Reading the binding site on pyridoxamine 5'-phosphate oxidase, one edit at a time

The residue to look at first on this target is a leucine in a loop, just after two aspartates and just before an isoleucine. That puts a greasy patch right beside negative charge, and a helix carrying a lysine and a tyrosine follows. The target is pyridoxamine 5'-phosphate oxidase from Gammaproteobacteria, an enzyme that makes the active form of vitamin B6. Every binding effect described here comes from a structure prediction model, not from a lab experiment.

Target sequence: MPKRMSISERESFLSEVQVGIVGIDEKKRSPRIVPLWYSFDPNIGITIIVKESSKKLKLLKLAMRFSICVQKATLPYKHVSVQGPIVDIRPCDDLIDLSKMVYRYMGDVAGTEYLNERSPEKSVVLVMKPEKWITADYT
Starting binder, a 69-residue minibinder: MSKEEEDKLKKSLKIIMKNIKKYTASDLKAFKRYARHLLKNGKYSNPEVKELLKEVIRSFKKELKKRKQ

Backbone model:
């Protein structure tokens, strides 16, 4: 039987650089499941960034909540799943919001290239307040 | 860079400066990295933007150094 994580353990796990698998409600269909970059701050919540024109954003605005699952894919396995309401939707700022996310996942050189070469399409920041947690630690 | 884009950048830089102590060291390093890139490679019609970038970079360096003791 896996152990449940303490608050500090699940927050530490979410703070590691890992791809989040986001679940978004889709009426009369199975939830949409997409991999996304995310960030976590216990005082803010879970932040994701999506393109303004995306179907993901349309579904997120209709649902006003999402789920995210993060896992360690090598033994011993761990996962954290958390869901909650979206509490902030705002235009993405390239410096304040995007640069942090890009450098977190891509590092200095690749991140700078990404920021220079990306599509000019606008993005949107969404923040979810964690409400319900499901955790497992197979250590 | 358009005037609208310059105005948005200026506002973002001022927001970061006002809240500099609330950001993590990781955030400040990311801001500094991108701000240096913008300073080196951006073309600005308003010299105030370029000077603000320089000021912000100095402030990030000072705050990061302070946190190291």

The leucine is L95, flanked by D93, D94 and I96; the lysine and tyrosine are K100 and Y103. In the starting model, the binder's helix 1 (S12, L13, I15, I16) covers the loop. Its helix 2 (D27, A30, F31, R33, Y34, H37) runs along the target's helices as far as N116. Helix 3 stays away from the target.

1. The first step paired R33N/Y34G on helix 2. The pair is predicted to bind more weakly, so the starting design stayed the best design so far. R33 had formed a salt bridge with the target's D108, and Y34 had lain against D94, L95, S99 and L115. N33 still touched Y103 and D108 but without the salt bridge, and G34 kept only faint contacts. The binder's R36 picked up a salt bridge to D108, which evidently did not make up the loss. Glycine has no side chain to fill the space a tyrosine leaves, a likely part of the problem, though the two edits can't be separated.

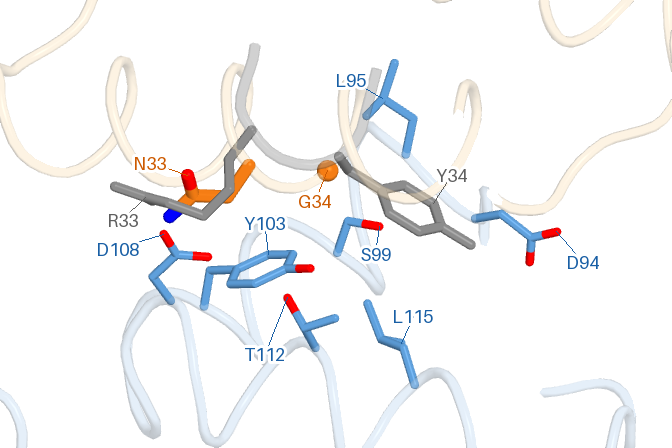
Close-up of R33N/Y34G, with the old side chains in gray, the new ones in orange and the target's residues, including L95, Y103, D108 and L115, in blue. Dashes in these pictures mark polar contacts in a single prediction; the discussion ignores those that don't recur across predictions.

2. Next came L9H/S12A on helix 1. This pair underperformed badly in silico and was dropped. S12 had hydrogen-bonded to the target's D93 and touched I96, while L9 only grazed L95. With both edits in place, the model no longer settled on a trustworthy binding arrangement. Alanine cannot make a side-chain hydrogen bond, which may have hurt, but the histidine came along with it and could share the blame.

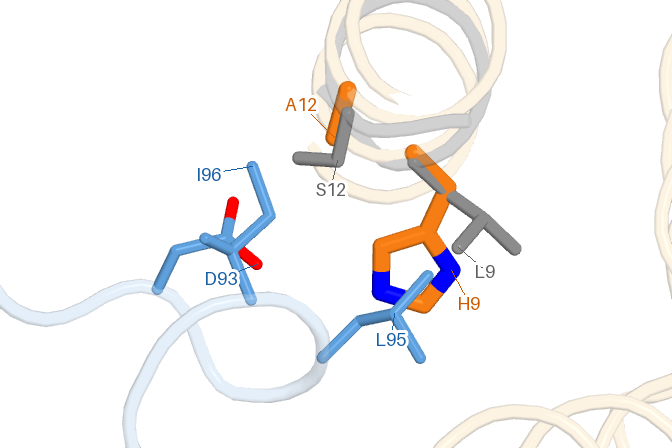
Close-up of L9H/S12A, laid onto the earlier design's pose, near the target's D93, L95 and I96.

3. The step after that was R33Y/Y34N, again on helix 2. Predicted affinity decreased sharply, and the pair was not kept. The old R33 salt bridge to D108 and the broad Y34 contact around L95 and L115 had no reliable replacement, because the binding pose itself became uncertain. Asparagine is smaller and more polar than tyrosine, so it probably suits the greasy part of that pocket poorly. The pair doesn't show which edit did more harm.

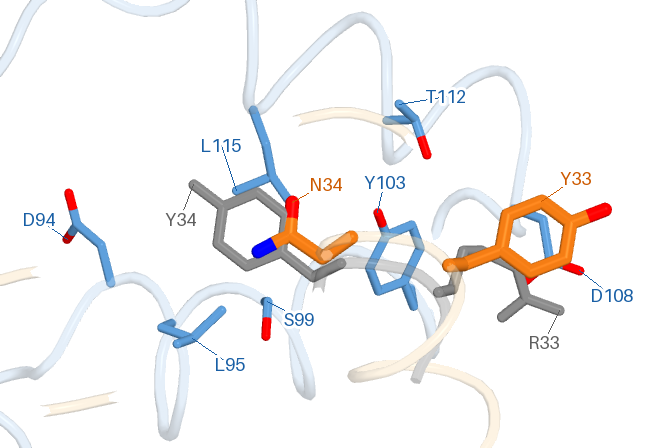
Close-up of R33Y/Y34N, with the target's L95, S99, Y103, D108 and L115 among the residues drawn.

4. K11R/R33L joined a helix 1 edit to a helix 2 edit. It is predicted to bind more tightly, and both edits were carried forward. Residue 11 has no steady target contact in either form. L33 gave up the salt bridge to D108 but still lay against Y103 and D108. A plausible reading is that a nonpolar side chain suits the face of Y103 well enough to outweigh the lost charge pair, although K11R was never tested alone.

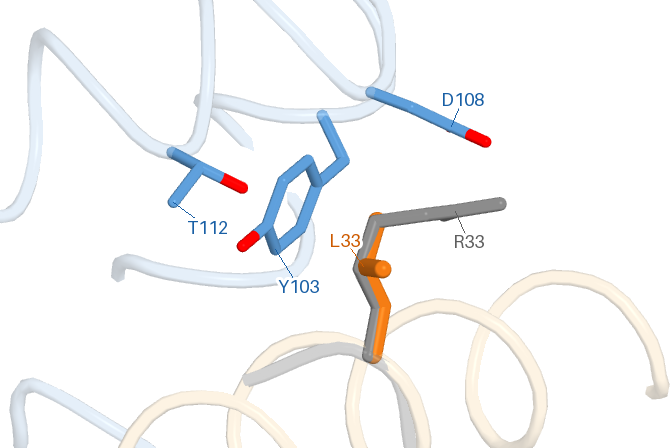
Close-up of R33L, beside the target's Y103, D108 and T112.

5. D27R reversed a charge on helix 2. The edit is predicted to be severely damaging, and D27 stayed. D27 had formed a salt bridge with the target's K100. Arginine puts a positive charge where K100 already has one, so repulsion is the likely cause, and the model lost confidence in the pose.

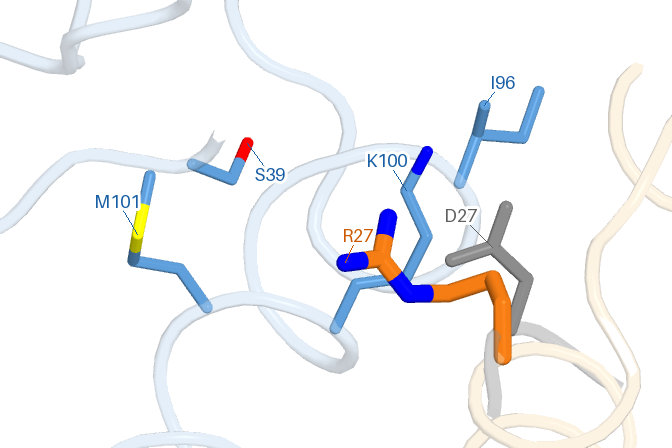
Close-up of D27R, laid onto the earlier design's pose, near the target's K100 and I96.

6. K66R sat on helix 3. It is predicted to be tolerated, with essentially no change, and it was not carried forward. Neither side chain reaches the target, and both are positively charged, so a flat result is what one would expect.

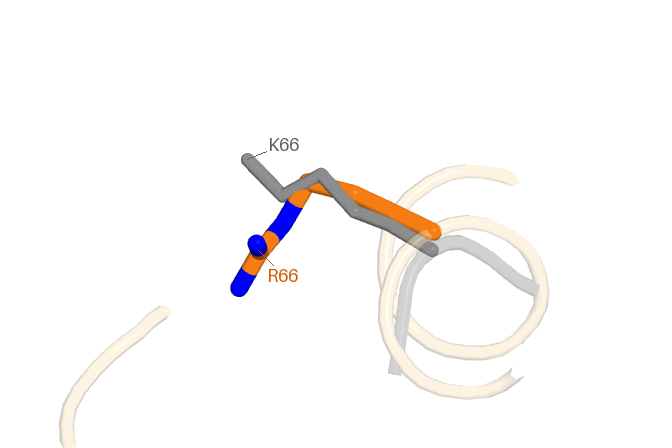
Close-up of K66R, with no target residue close enough to be drawn.

7. M17I was an edit on helix 1, at a position without steady target contact. The modelled interaction got stronger, and I17 joined the best design so far. Nothing in the contacts accounts for this. An effect on the binder's own helix or core is possible, but that is a guess.

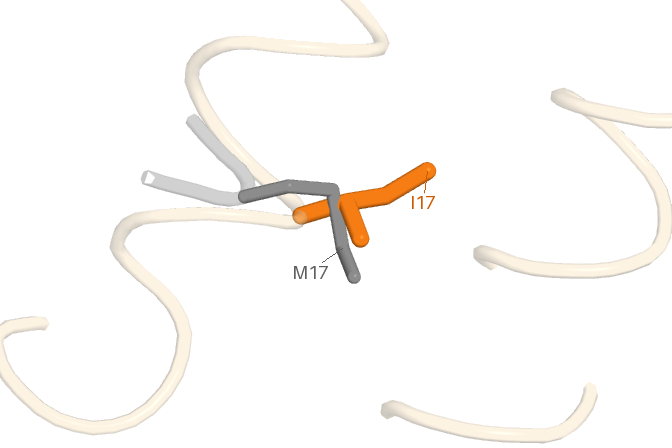
Close-up of M17I, with no target residue close enough to be drawn.

8. L9I/S12T brought two conservative edits to helix 1. Together they are predicted to bind far more weakly, and neither was kept. T12 held on to the hydrogen bond to D93 and the contacts with L95 and I96. I9 lost the slight touch on L95 that L9 had made, and the neighboring I15 came away from I96. Those losses look small beside the size of the drop, so the contacts explain it only in part.

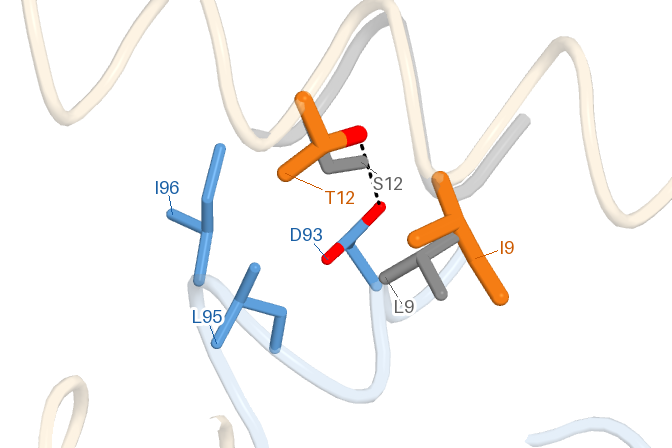
Close-up of L9I/S12T, near the target's D93, L95 and I96.

9. H37F changed the far end of the helix 2 contact. Predicted affinity stayed about the same, and H37 remained. H37 had been touching the target's T112 and N116; F37 kept both and added L115. The extra greasy contact may have been offset by the poor match between an aromatic ring and polar N116.

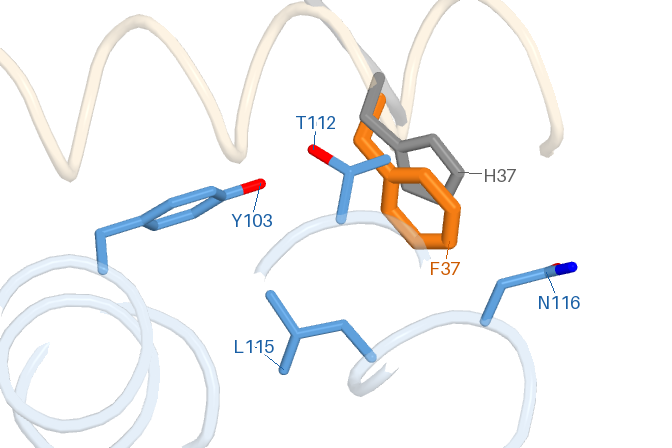
Close-up of H37F, near the target's Y103, T112, L115 and N116.

10. F31Q/L33Y altered two contact positions on helix 2. The pair fared far worse in the predictions and was discarded. F31 had covered L95, I96 and K100, while L33 sat against Y103 and D108; after the edits there was no dependable pose to compare. Swapping an aromatic ring for a polar amide beside L95 and I96 looks unfavorable, but L33Y arrived at the same time, so the cause is open here.

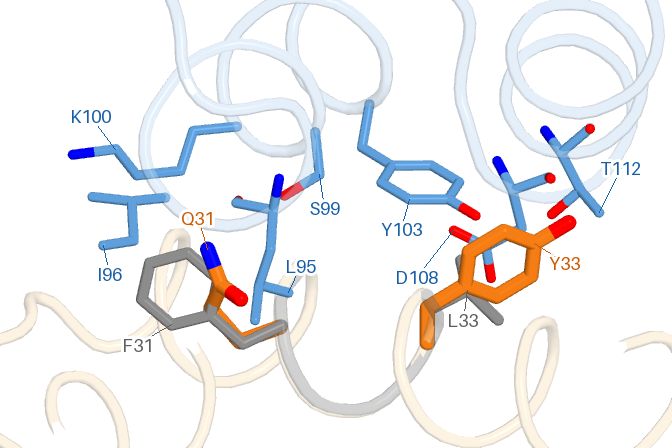
Close-up of F31Q/L33Y, laid onto the earlier design's pose, with the target's L95, I96, K100, Y103 and D108 among the residues drawn.

11. L33I tried a different branched side chain at position 33. It is predicted to be tolerated, with no real gain or loss, and L33 was retained. I33 touched the same two target residues, Y103 and D108. The two side chains are equally nonpolar and alike in size, which fits.

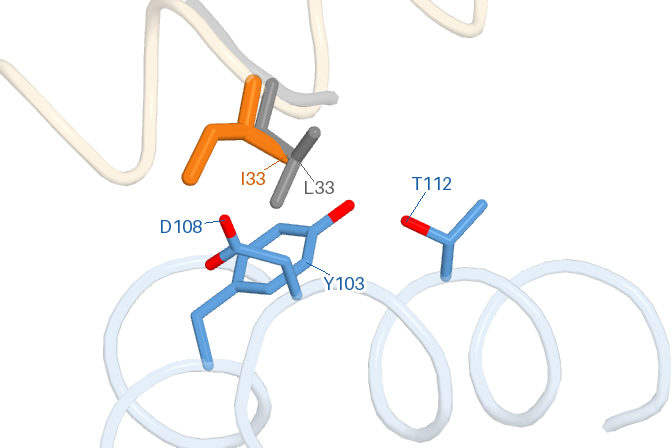
Close-up of L33I, near the target's Y103, D108 and T112.

12. F31W enlarged the aromatic side chain on helix 2. The edit underperformed by a wide margin in silico, so F31 stayed. F31 had bridged L95, I96 and K100; W31 touched only K100, and the whole binder adopted a different pose. The bulkier tryptophan probably doesn't fit the space that phenylalanine fills.

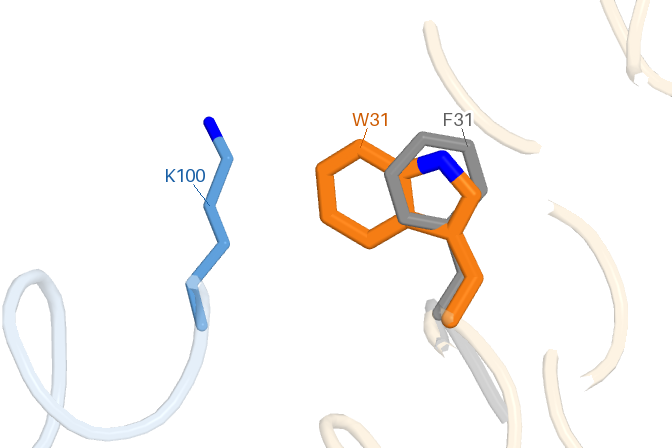
Close-up of F31W, with the old binder laid onto the new pose, near the target's K100.

13. K50R was another edit on helix 3. Its predicted affinity was practically unchanged, and it was not adopted. As at position 66, one positive side chain replaced another away from the target, leaving no contact to alter.

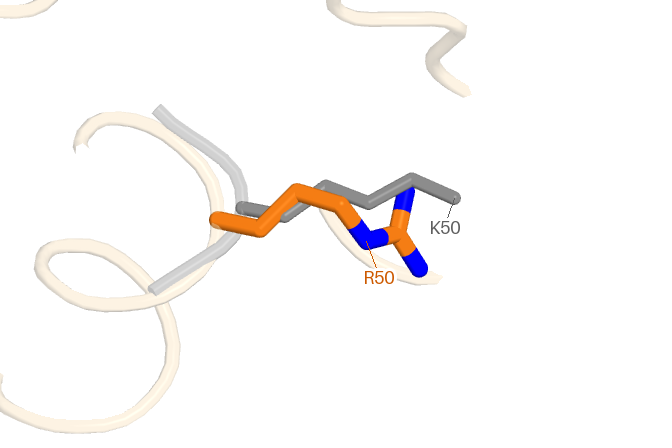
Close-up of K50R, with no target residue close enough to be drawn.

14. L13Q replaced a nonpolar helix 1 residue with a polar one. The modelled interaction became much weaker, and L13 was kept. L13 had rested firmly against the target's L95, whereas Q13 made only slight contact with it. Glutamine's polar amide is a poor partner for a leucine, the most likely reason for the loss.

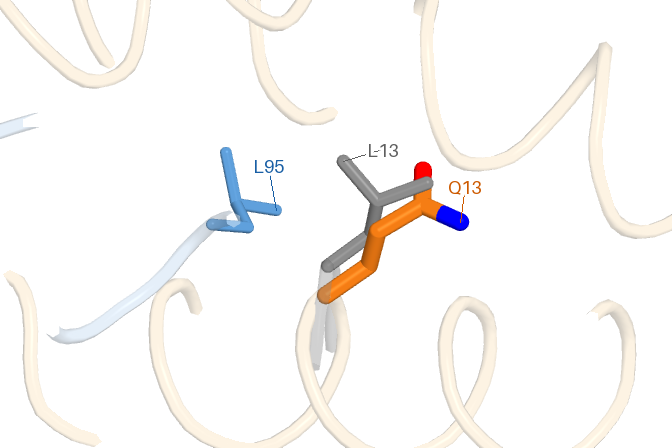
Close-up of L13Q, next to the target's L95.

15. Y34K tested position 34 alone. It is predicted to be strongly damaging, and Y34 stayed in place. The tyrosine had been touching L95, S99, Y103 and L115. Lysine brings a charge and no aromatic ring to a partly greasy pocket, a probable reason why no reliable pose survived.

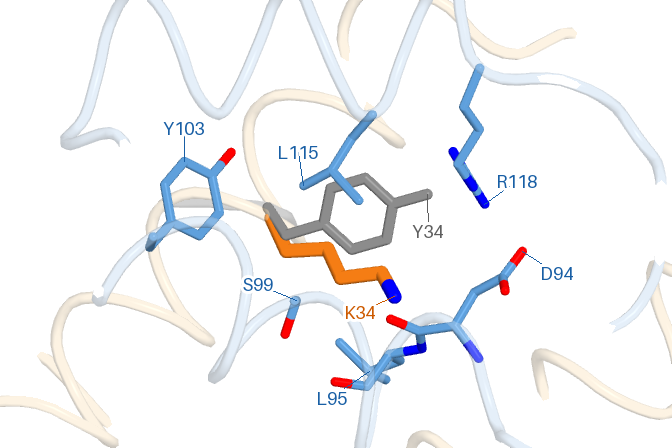
Close-up of Y34K, laid onto the earlier design's pose, with the target's L95, S99, Y103 and L115 among the residues drawn.

16. H37M returned to the far end of helix 2. It outperformed the best design so far in silico, and M37 was carried forward. M37 kept T112 and N116 and added L115, while the binder's N41 gained a hydrogen bond to N116. Since F37 also reached L115 without any benefit, that contact alone can't be the answer; methionine's slimmer, unbranched chain may simply sit better here.

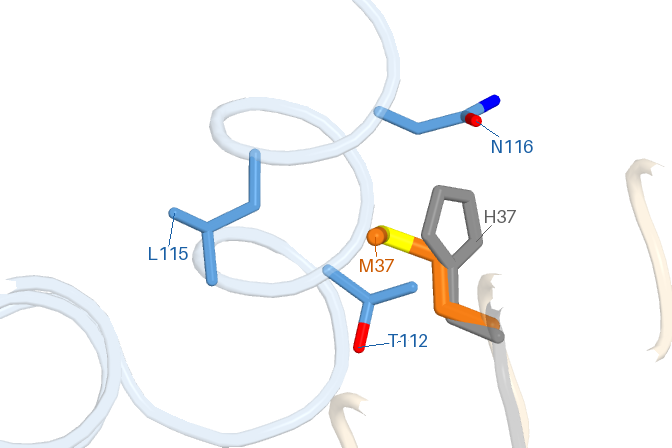
Close-up of H37M, near the target's T112, L115 and N116.

17. L33Y put tyrosine at position 33 with no accompanying edit. It is predicted to bind much more weakly, and L33 remained. Y33 kept Y103 and D108 and even added a hydrogen bond to D108, yet the binder's A30 lost its contact with K100. The larger ring may push helix 2 slightly out of place, at a cost one hydrogen bond doesn't cover.

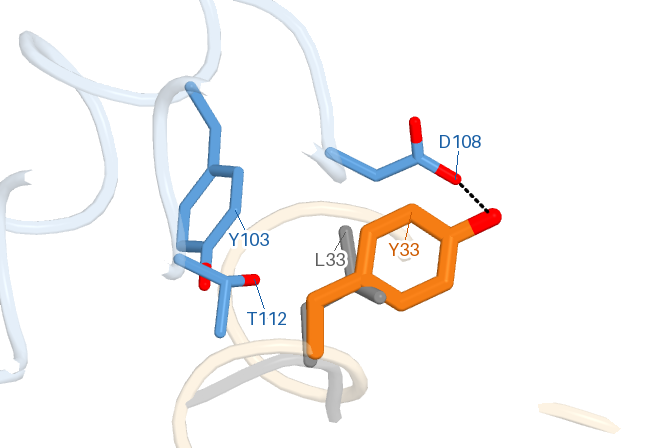
Close-up of L33Y, near the target's Y103, D108 and T112.

The overall best is therefore the starting design plus K11R, R33L, M17I and H37M, and it is predicted to bind far more tightly than the start.

Final binder: MSKEEEDKLKRSLKIIIKNIKKYTASDLKAFKLYARMLLKNGKYSNPEVKELLKEVIRSFKKELKKRKQ

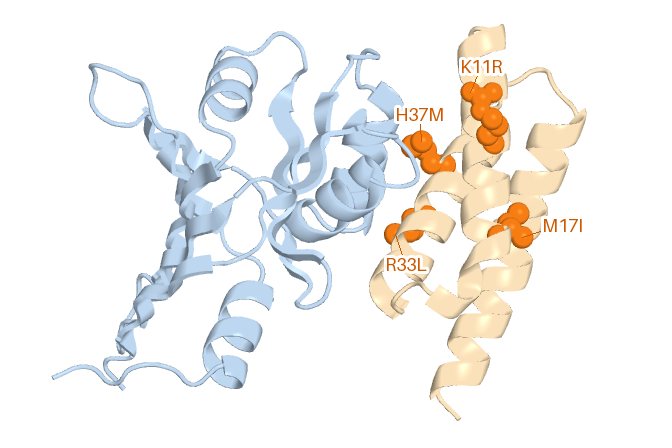
The whole final complex, with the target in pale blue, the binder in pale orange and the side chains that differ from the start as orange spheres.

What this target wants from a binder, as far as the predictions go, is a greasy center with a few well-placed polar partners. Around L95 and I96 they favor L13 and F31: glutamine at 13 and tryptophan at 31 each failed alone. I15 and I16 touch the same patch but were never edited. Y34 looks best left as tyrosine, since lysine failed alone and glycine and asparagine did poorly in pairs.

Opposite K100, the predictions favor an acid, D27, and warn against a positive charge. Beside Y103 and D108, leucine or isoleucine at 33 serves about equally well, while tyrosine is one to avoid. The gain over arginine came together with K11R, so it carries some doubt. Near T112, L115 and N116, methionine at 37 is favored over histidine or phenylalanine.

S12, with its hydrogen bond to D93, is probably worth keeping, but both of its replacements were tested alongside changes at L9. Away from the interface, lysine-to-arginine edits on helix 3 made no difference, whereas M17I helped without touching the target, so positions outside the contact surface can still matter.